A surface made of short strands and loops poses two chemical problems for a helical binder. Exposed rings offer nonpolar area to cover, while exposed backbone groups need new hydrogen-bond partners if they are taken out of water. The site considered here, on a DUF7907 domain-containing protein from Pleosporales, mixes both, and the candidate is a 67-residue minibinder. Every gain, loss and tie described below, like every structure, is computed rather than measured.

Target sequence: MYIFYSLAAVAALAAASPQGIPSSIPPVSKAPNFRITAAFAQDSPLSEVAGGWNLTSYHITPCYDYAVFTNHTGRTFYANGTDEQFANHTSNLLSDGGTPPWPWGTVVAAANATDDEGRRPVYINCGQGTPGFQVADWPGTVYYGTGTFYVCNATLLYGPAIALYWRKKVDQTPEGCANVELQAWCLDDDTEHELQRNSTCYGTTPYPPRLR

Starting binder: RDLVEANEEIFREAKEALEEGMPLEEALEEFGDRGIRELMPPENQTPLIREAYLQDFREDFEAFLRQ

Backbone model:
């Protein structure tokens, strides 16, 4: 399924695909820095809670965090790579951490590194992260390979969180979890990063963008 | 999960070193360097990421000591 624009674009669009393109679509622009929000095509207990929430990190040990959603300010993300890496779809999704900021990479757990429930968590760890995160030119959706992101309630070391996972297209989203689309929202932040590229993102407000 | 347990072991050993008289800054360097060698993927062991790790290690270790 899918996505919210279509339209997004510019046409007088209805809900996304059969299930969800909003009746009015925010302007799309380009920015070097953006936040990422959770968008849900189907109603569920998770969408009721986390729709429009911001992607952030949940700290576990030095340089090792889970990617989770919060109703507070999320992390600042940016696309990183050489021209060749962008052309070959091996670029990275990085975010700022600490003061002074240094890069934290977005990681999808390898197929042989699933958690105890057989899921592939998404992490935010120091370094470059997993190559292959992209932001679509339209509608500003963050994706990784051909698979699907989803969220689950998780019991993590310091308490419960709505945590982000990834699965292959052919796999099934676990019961009690919900498929999620990651939407990029442009920030006014002009912080420069090495090998950074402008990304397509929604040009409206920085908070919280559950617009559908 | 193995990372959490491995890191806690490093913290416990660092705390023992402080109790035996090692200065805090020396413990942070020695045990932070151990964390980098043992727990960080080799491709991430660059000067910039080493610096990030050591700052994050300090914050977590200081919090560990306050428990």
């Amino acid at each position: 399924m899918y996505i919210f624009y279509s339209l997004a674009a510019v046409a007088a669009l209805a809900a996304a695909s059969p299930q969800g393109i909003p009746s009015s679509i925010p302007p799309v622009s380009k920015a070097p820095n953006f936040r990422i929000t959770a968008a849900f095509a189907q109603d569920s207990p998770l969408s009721e809670v986390a729709g429009g929430w911001n992607l952030t990190s949940y700290h576990i040990t030095p340089c090792y965090d889970y990617a989770v959603f919060t109703n507070h300010t999320g992390r600042t993300f940016y696309a990183n790579g050489t021209d060749e890496q962008f052309a070959n779809h091996t670029s990275n999704l990085l975010s700022d951490g600490g003061t002074p900021p240094w890069p934290w990479g977005t990681v999808v757990a390898a197929a042989n590194a699933t958690d105890d429930e057989g899921r592939r968590p998404v992490y935010i760890n120091c370094g470059q992260g997993t190559p292959g995160f992209q932001v679509a030119d339209w509608p500003g959706t963050v994706y990784y390979g051909t698979g699907t992101f989803y969220v689950c309630n998780a019991t993590l070391l310091y308490g419960p969180a709505i945590a982000l996972y990834w699965r292959k297209k052919v796999d099934q989203t676990p019961e009690g979890c919900a498929n999620v689309e990651l939407q990029a929202w442009c920030l006014d932040d002009d912080t420069e990063h090495e090998l950074q590229r402008n990304s397509t993102c929604y040009g409206t407000t920085p908070y919280p963008p559950r617009l559908r | 999960r193995d990372l959490v347990e491995a890191n806690e072991e490093i913290f416990r050993e660092a705390k023992e070193a402080l109790e035996e008289g090692m200065p805090l800054e020396e413990a942070l360097e020695e045990f932070g360097d151990r964390g980098i060698r043992e727990l960080m993927p080799p491709e991430n062991q660059t000067p910039l990421i080493r610096e990030a790790y050591l700052q994050d290690f300090r914050e977590d270790f200081e919090a560990f000591l306050r428990q």

Each mutant is built from and compared with the template, meaning the best design so far. Swaps are always in the binder, and the residues that a binder side chain touches or bonds to are always the target's.

The first mutant combines R1T and N44Y, both in loops. Arg1 has no persistent partner, while Asn44 hydrogen-bonds to the backbone of target Cys126. Predicted affinity is lower. Thr1 remains unengaged, and Tyr44 only grazes Cys126, Gln128 and Gly129, suggesting that a hydrogen bond has been given up for little return.

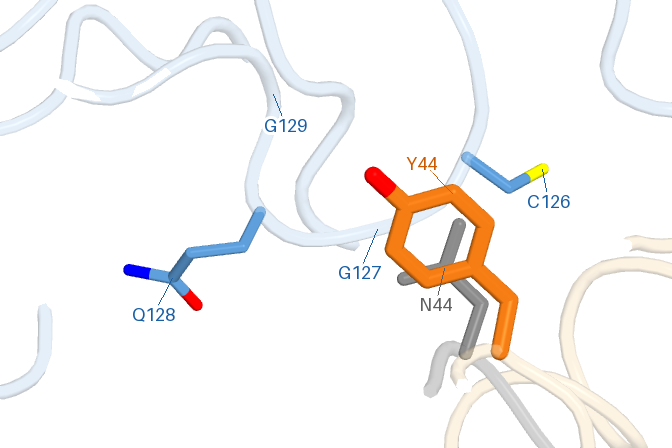
N44Y beside target Cys126, Gly127, Gln128 and Gly129, with the old side chain gray, the new one orange and target residues blue. Only one of the repeated predictions is pictured each time, with dashes for its possible hydrogen bonds; the discussion ignores those that don't recur across predictions.

Y53E and Q55F alter helix 3, where Tyr53 rests on target Pro62 and Cys63, and Gln55 lies against Trp102 while bonding to the Thr99 backbone. The calculation strongly disfavors the pair. No reliable bound arrangement emerges, so new contacts cannot be read. Placing a carboxylate against proline is a plausible cost, but either swap could be responsible.

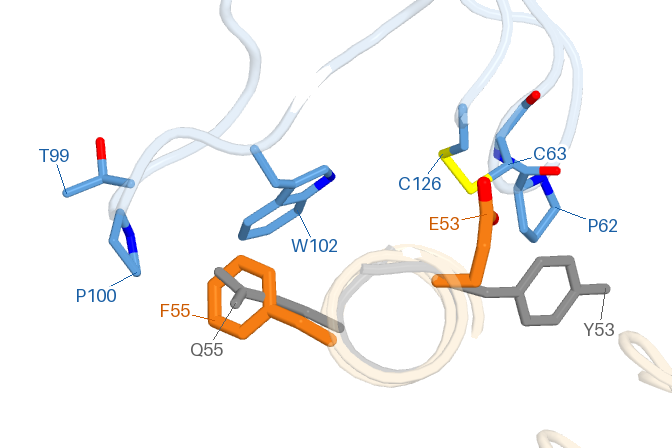
Y53E and Q55F laid onto the earlier design's pose, near target Pro62, Cys63, Thr99 and Trp102.

L3I and Q55Y change the helix 1 leucine that touches target Tyr64 and, again, the glutamine at Thr99 and Trp102. The modelled interface improves, and this mutant becomes the template. Ile3 keeps Tyr64, and Tyr55 keeps Trp102 without the hydrogen bond. Binder Val4 loosens from Thr61, Asn7 leaves Pro62, and Asp56 approaches the like-charged target Asp65. Aromatic packing might compensate, but the contacts do not clearly explain the gain.

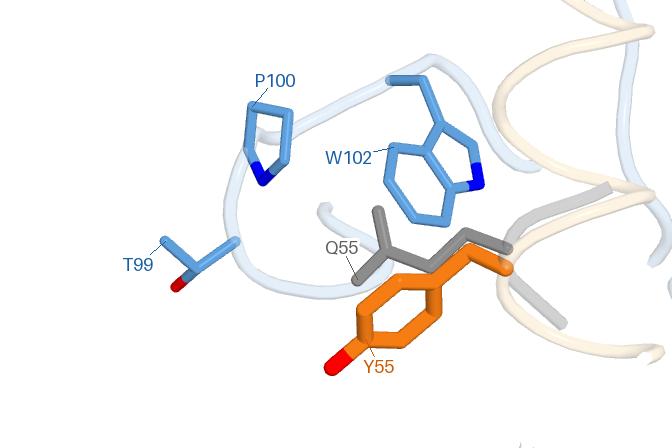
Q55Y with target Thr99, Pro100 and Trp102.

The next mutant carries N7Q, N44F and Y53F. In the template, Asn7 touches target Thr61, Asn44 bonds to Cys126, and Tyr53 covers Pro62 and Cys63. Together the swaps are expected to hurt badly, and the binder cannot be placed with confidence. Phenylalanine lacks the polar groups of asparagine and tyrosine, which may matter, though no single cause can be assigned.

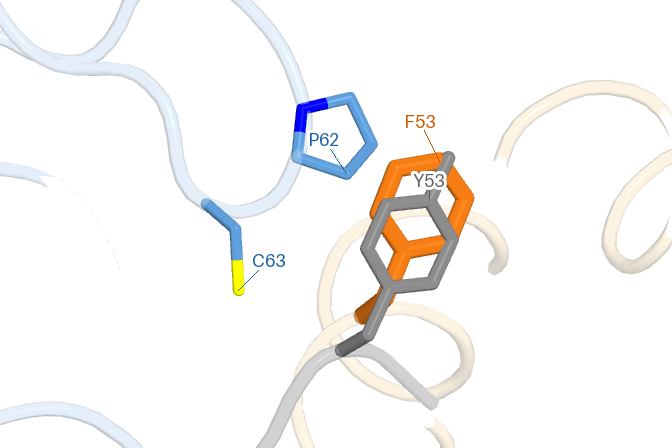
Y53F with target Pro62 and Cys63.

N7T alone replaces the helix 1 asparagine lying against target Thr61. Predicted affinity is higher, and the swap joins the template. Thr7 still touches Thr61, while on helix 3 binder Ile49 gains Pro103. The compact, branched threonine may let the binder settle more snugly across the site.

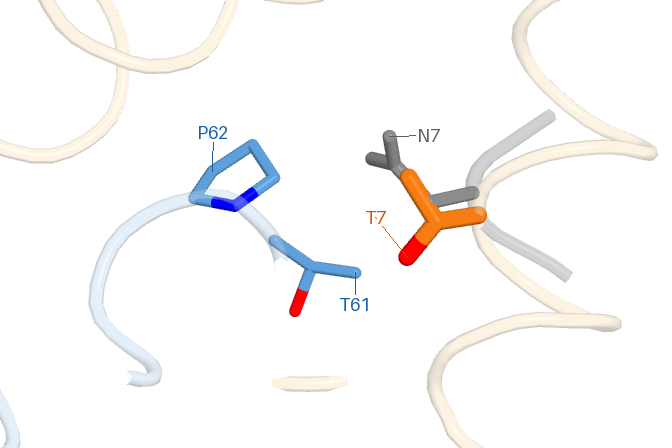
N7T beside target Thr61 and Pro62.

I3M puts a flexible chain in place of the isoleucine touching target Tyr64. Predicted affinity is essentially unchanged, so Ile3 stays. Met3 reaches the same tyrosine, although Ile49 loses Pro103. This position appears to accept more than one nonpolar shape.

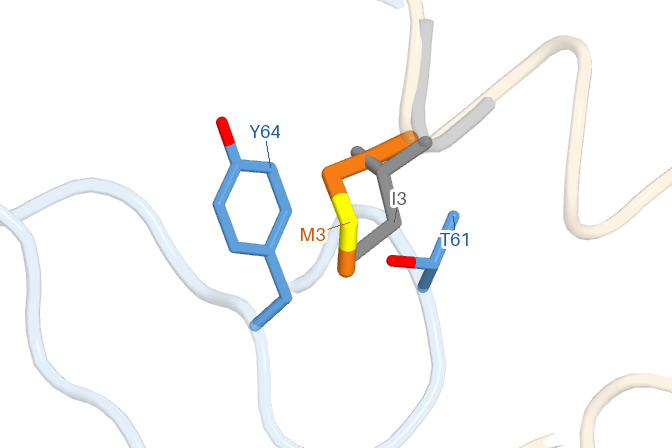
I3M near target Thr61 and Tyr64.

L48F enlarges a helix 3 leucine that sits on target Trp102 and Pro103. The swap is disfavored by the calculation. Phe48 retains Trp102, but both it and Ile49 lose Pro103, while Tyr55 picks up Pro100. The rigid ring probably fits less well and shifts its neighbors.

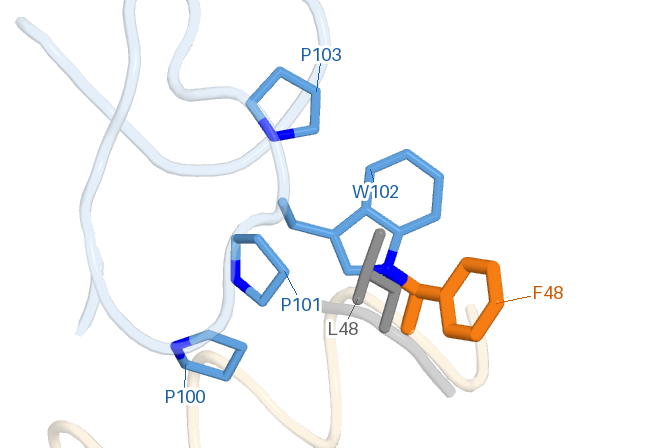
L48F against the target stretch from Pro100 to Pro103.

M40Y changes a loop methionine that only brushes target Cys63 and Cys126. The modelled interface deteriorates sharply. Tyr40 does lie against Cys63 and bond to the Cys126 backbone, and Tyr55 gains Pro100. However, Asn44 loses its own bond to Cys126, and Ile49 leaves Pro103. The tyrosine seems to win its contacts by displacing others, which is why a swap must be judged across the whole interface.

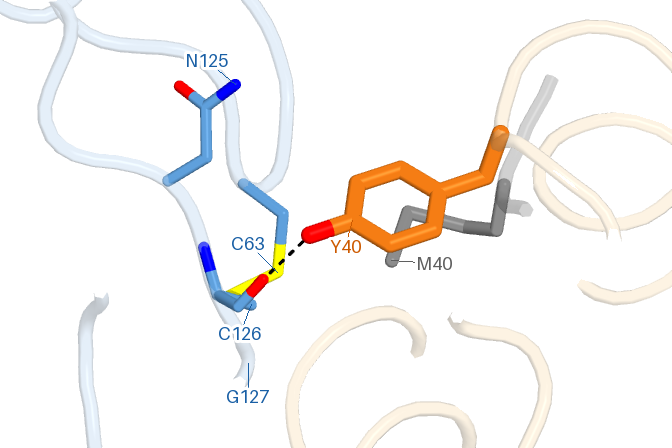
M40Y with target Cys63, Asn125, Cys126 and Gly127.

L48E and Y55E introduce acids at two positions touching target Trp102, with Leu48 also reaching Pro103. They are expected to hurt. Glu48 keeps only Trp102, and Glu55 merely skims Thr99 and Pro100. The bond from Asn44 to Cys126 and the contact of Ile49 with Pro103 also disappear. Carboxylates are costly to remove from water and probably make poor covers for these rings.

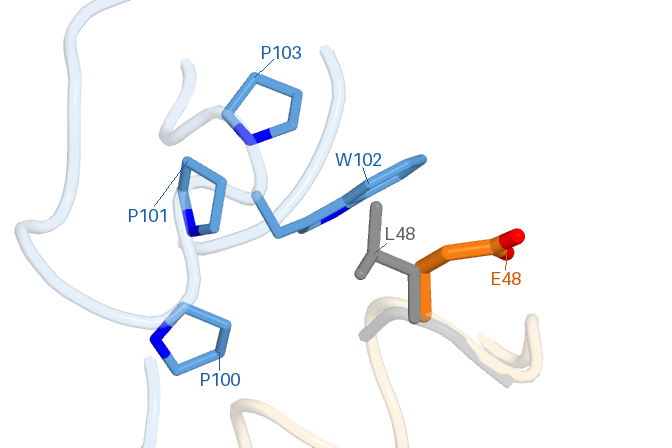
L48E near target Pro100, Pro101, Trp102 and Pro103.

L48Q and I49E replace that same leucine and the adjacent isoleucine, which touches target Pro103, Cys126 and Gly127. Predicted affinity is much lower. Gln48 scarcely reaches Trp102, Glu49 holds only Gly127, and Asn44 loses its hydrogen bond, although Tyr55 gains one to the Thr99 backbone. The likely cost is the loss of nonpolar packing along this part of helix 3.

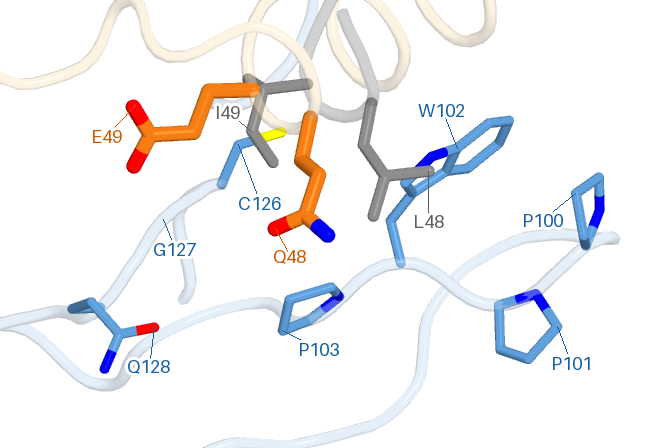
L48Q and I49E facing target Trp102, Pro103, Cys126 and Gly127.

M40L, L48V and D60L come together. Met40 lightly touches target Cys63 and Cys126, Leu48 covers Trp102 and Pro103, and binder Asp60 lies against His59 and Pro62, hydrogen-bonding to the histidine. The mutant is heavily disfavored by the calculation. Leu60 meets Thr61 and Pro62 but abandons His59, Val48 and Ile49 both miss Pro103, and Leu40 grazes Cys63. The missing hydrogen bond and the thinner packing may both contribute.

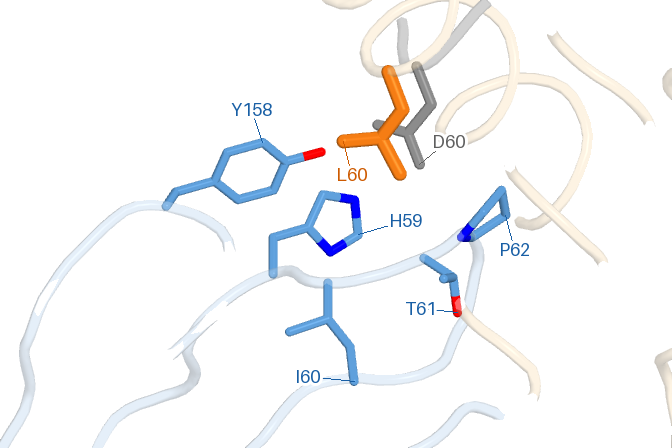
D60L among target His59, Ile60, Thr61, Pro62 and Tyr158.

Y53Q and F57L exchange two helix 3 rings that rest on target Pro62, with Tyr53 also touching Cys63. Predicted affinity falls steeply, and no dependable complex is obtained. Aromatic faces often pack well against proline, so their removal is a reasonable explanation, though there are no new contacts to confirm it.

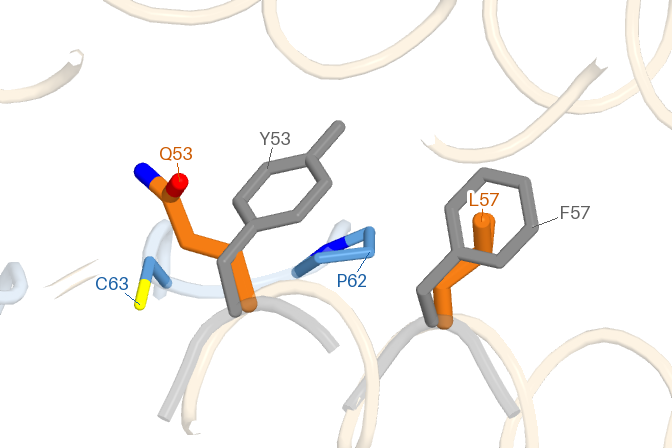
Y53Q and F57L with target Pro62 and Cys63.

Another mutant combines N44D, Y55Q and D56E. Asn44 bonds to target Cys126, and Tyr55 touches Trp102. Asp56 lies against Pro62 and Trp104 and bonds to the Cys63 backbone, close to target Asp65. The calculation favors the combination, which becomes the template. Asp44 now touches Gly127 and bonds to the Gln128 backbone, the restored Gln55 keeps Trp102, and binder Phe11 gains Pro62. Glu56 preserves the aspartate's contacts, including the nearby like charge, and adds Trp102. Its extra methylene may allow fuller packing while keeping the backbone bond, but the credit cannot be divided among the swaps.

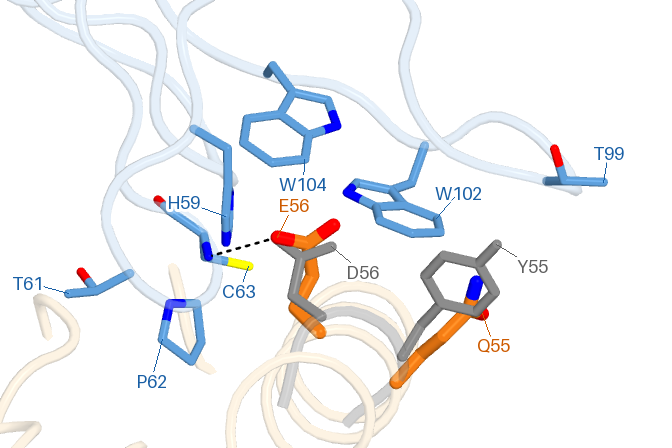
D56E and Y55Q with target Pro62, Cys63, Thr99, Trp102 and Trp104.

V4A and E56D shorten a valine that just reaches target Ile60 and Thr61, and the glutamate spanning Pro62, Cys63, Trp102 and Trp104. The modelled interface deteriorates greatly. Ala4 makes the same faint contacts, whereas Asp56 keeps Pro62 and the Cys63 bond but loses both tryptophans. This points toward side-chain length at position 56, although an effect of Ala4 is not excluded.

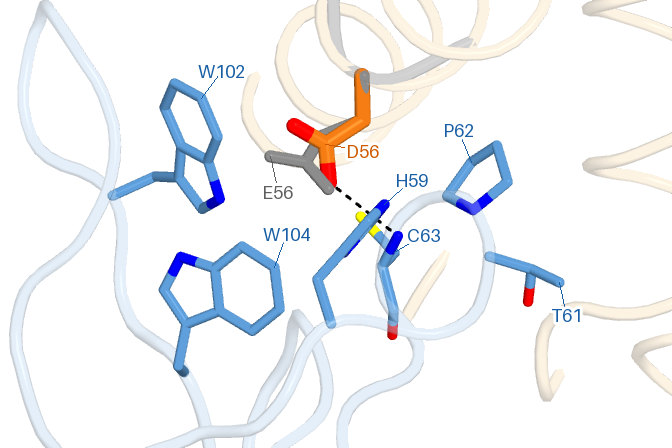
E56D beside target Pro62, Cys63, Trp102 and Trp104.

F11I, I49V and Y53F act on Phe11 at target Pro62, Ile49 at Pro103 and Gly127, and Tyr53 at Pro62 and Cys63. Predicted affinity is lower. Ile11 has no lasting contact, Val49 shifts to Cys126, and binder Met40 also settles on that cysteine. Phe53 keeps the tyrosine's partners, but Glu56 loses its bond to Cys63. Trimming several side chains apparently disturbs the fit beyond the swapped positions.

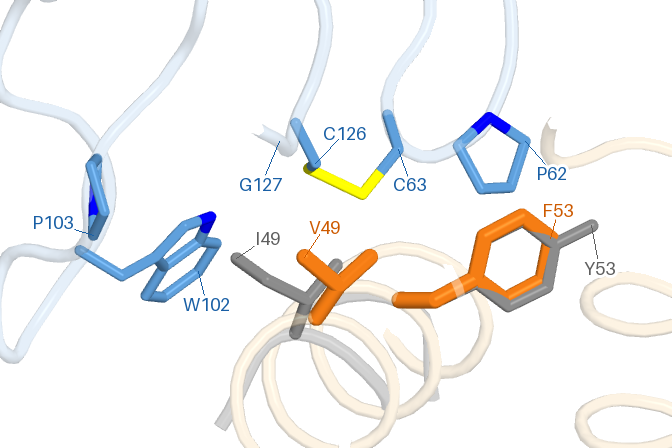
I49V and Y53F near target Pro62, Cys63, Pro103, Cys126 and Gly127.

I49A and Y53F revisit the isoleucine on target Pro103 and Gly127 and the tyrosine on Pro62 and Cys63. The pair is expected to hurt severely. Ala49 makes only glancing contacts, and although Phe53 stays in place, Phe11 loses Pro62 and Glu56 loses Trp102. The larger penalty with alanine than with valine suggests that bulk at position 49 matters, though neither mutant isolates it.

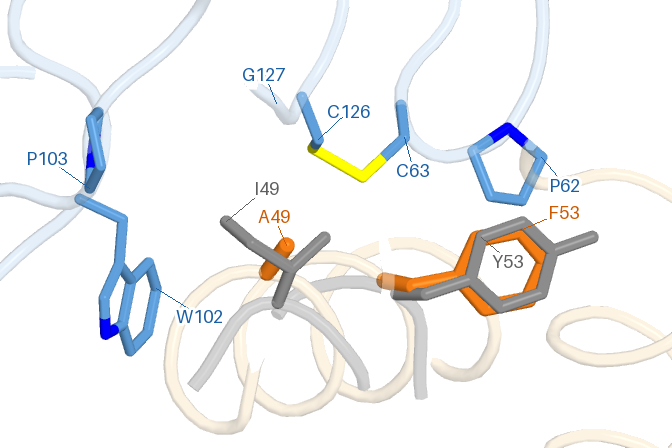
I49A and Y53F near target Pro62, Cys63, Trp102, Pro103 and Gly127.

V4R and T7H modify helix 1, where Val4 brushes target Ile60 and Thr61, and Thr7 rests on Thr61. The calculation disfavors this mutant. Arg4 hardly engages Thr61, while His7 touches both Thr61 and Pro62. These contacts offer no clear reason for the loss.

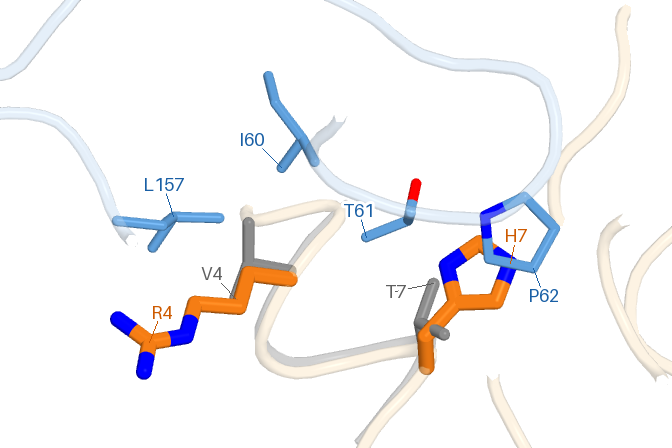
T7H and V4R with target Ile60, Thr61, Pro62 and Leu157.

E56H alone replaces the glutamate that lies against target Pro62, Trp102 and Trp104 and bonds to the Cys63 backbone. Predicted affinity is far lower. His56 touches the same rings and removes the like-charge pairing with target Asp65, but the hydrogen bond is gone. That bond appears to be worth more than relief from the repulsion.

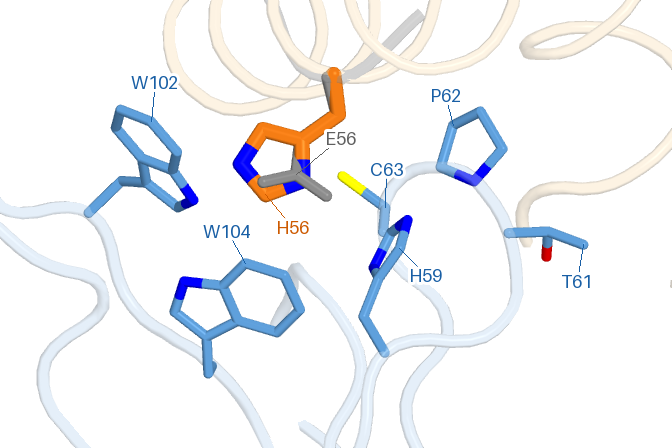
E56H among target His59, Pro62, Cys63, Trp102 and Trp104.

The best design overall is the template produced by N44D, Y55Q and D56E. It differs from the start by L3I, N7T, N44D and D56E, since position 55 has returned to glutamine. Its predicted affinity is far higher than that of the starting binder, and its interface is modelled with confidence.

Final binder: RDIVEATEEIFREAKEALEEGMPLEEALEEFGDRGIRELMPPEDQTPLIREAYLQEFREDFEAFLRQ

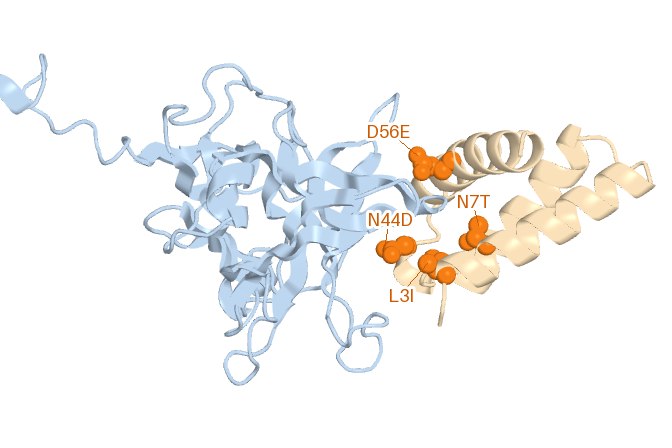
The whole final complex, with the target pale blue, the binder pale orange and side chains that differ from the start as orange spheres.

The predictions favor an interface carried mainly by helix 3. At binder position 56 they prefer glutamate, which both bonds to the target's Cys63 backbone and reaches Trp102 and Trp104. Around it they favor aromatic rings at 11, 53 and 57 against Pro62, leucine at 48 and isoleucine at 49 over Trp102 and Pro103, and aspartate at 60 to bond with His59, although much of this evidence comes from combined swaps. Toward the edges, the favored choices are threonine at 7 and a small polar residue at 44 that can bond to the target's loop backbone. Position 3 accepts isoleucine or methionine, and favored designs carry either glutamine or tyrosine at 55.

The calculations argue against bulky rings at 40, 44 and 48, polar or shortened side chains at 48 and 49, and removal of the aromatics around Pro62. They also disfavor trading a hydrogen bond at 56 or 60 for packing alone. On this surface, an acid is expected to serve best where it has a hydrogen-bond partner.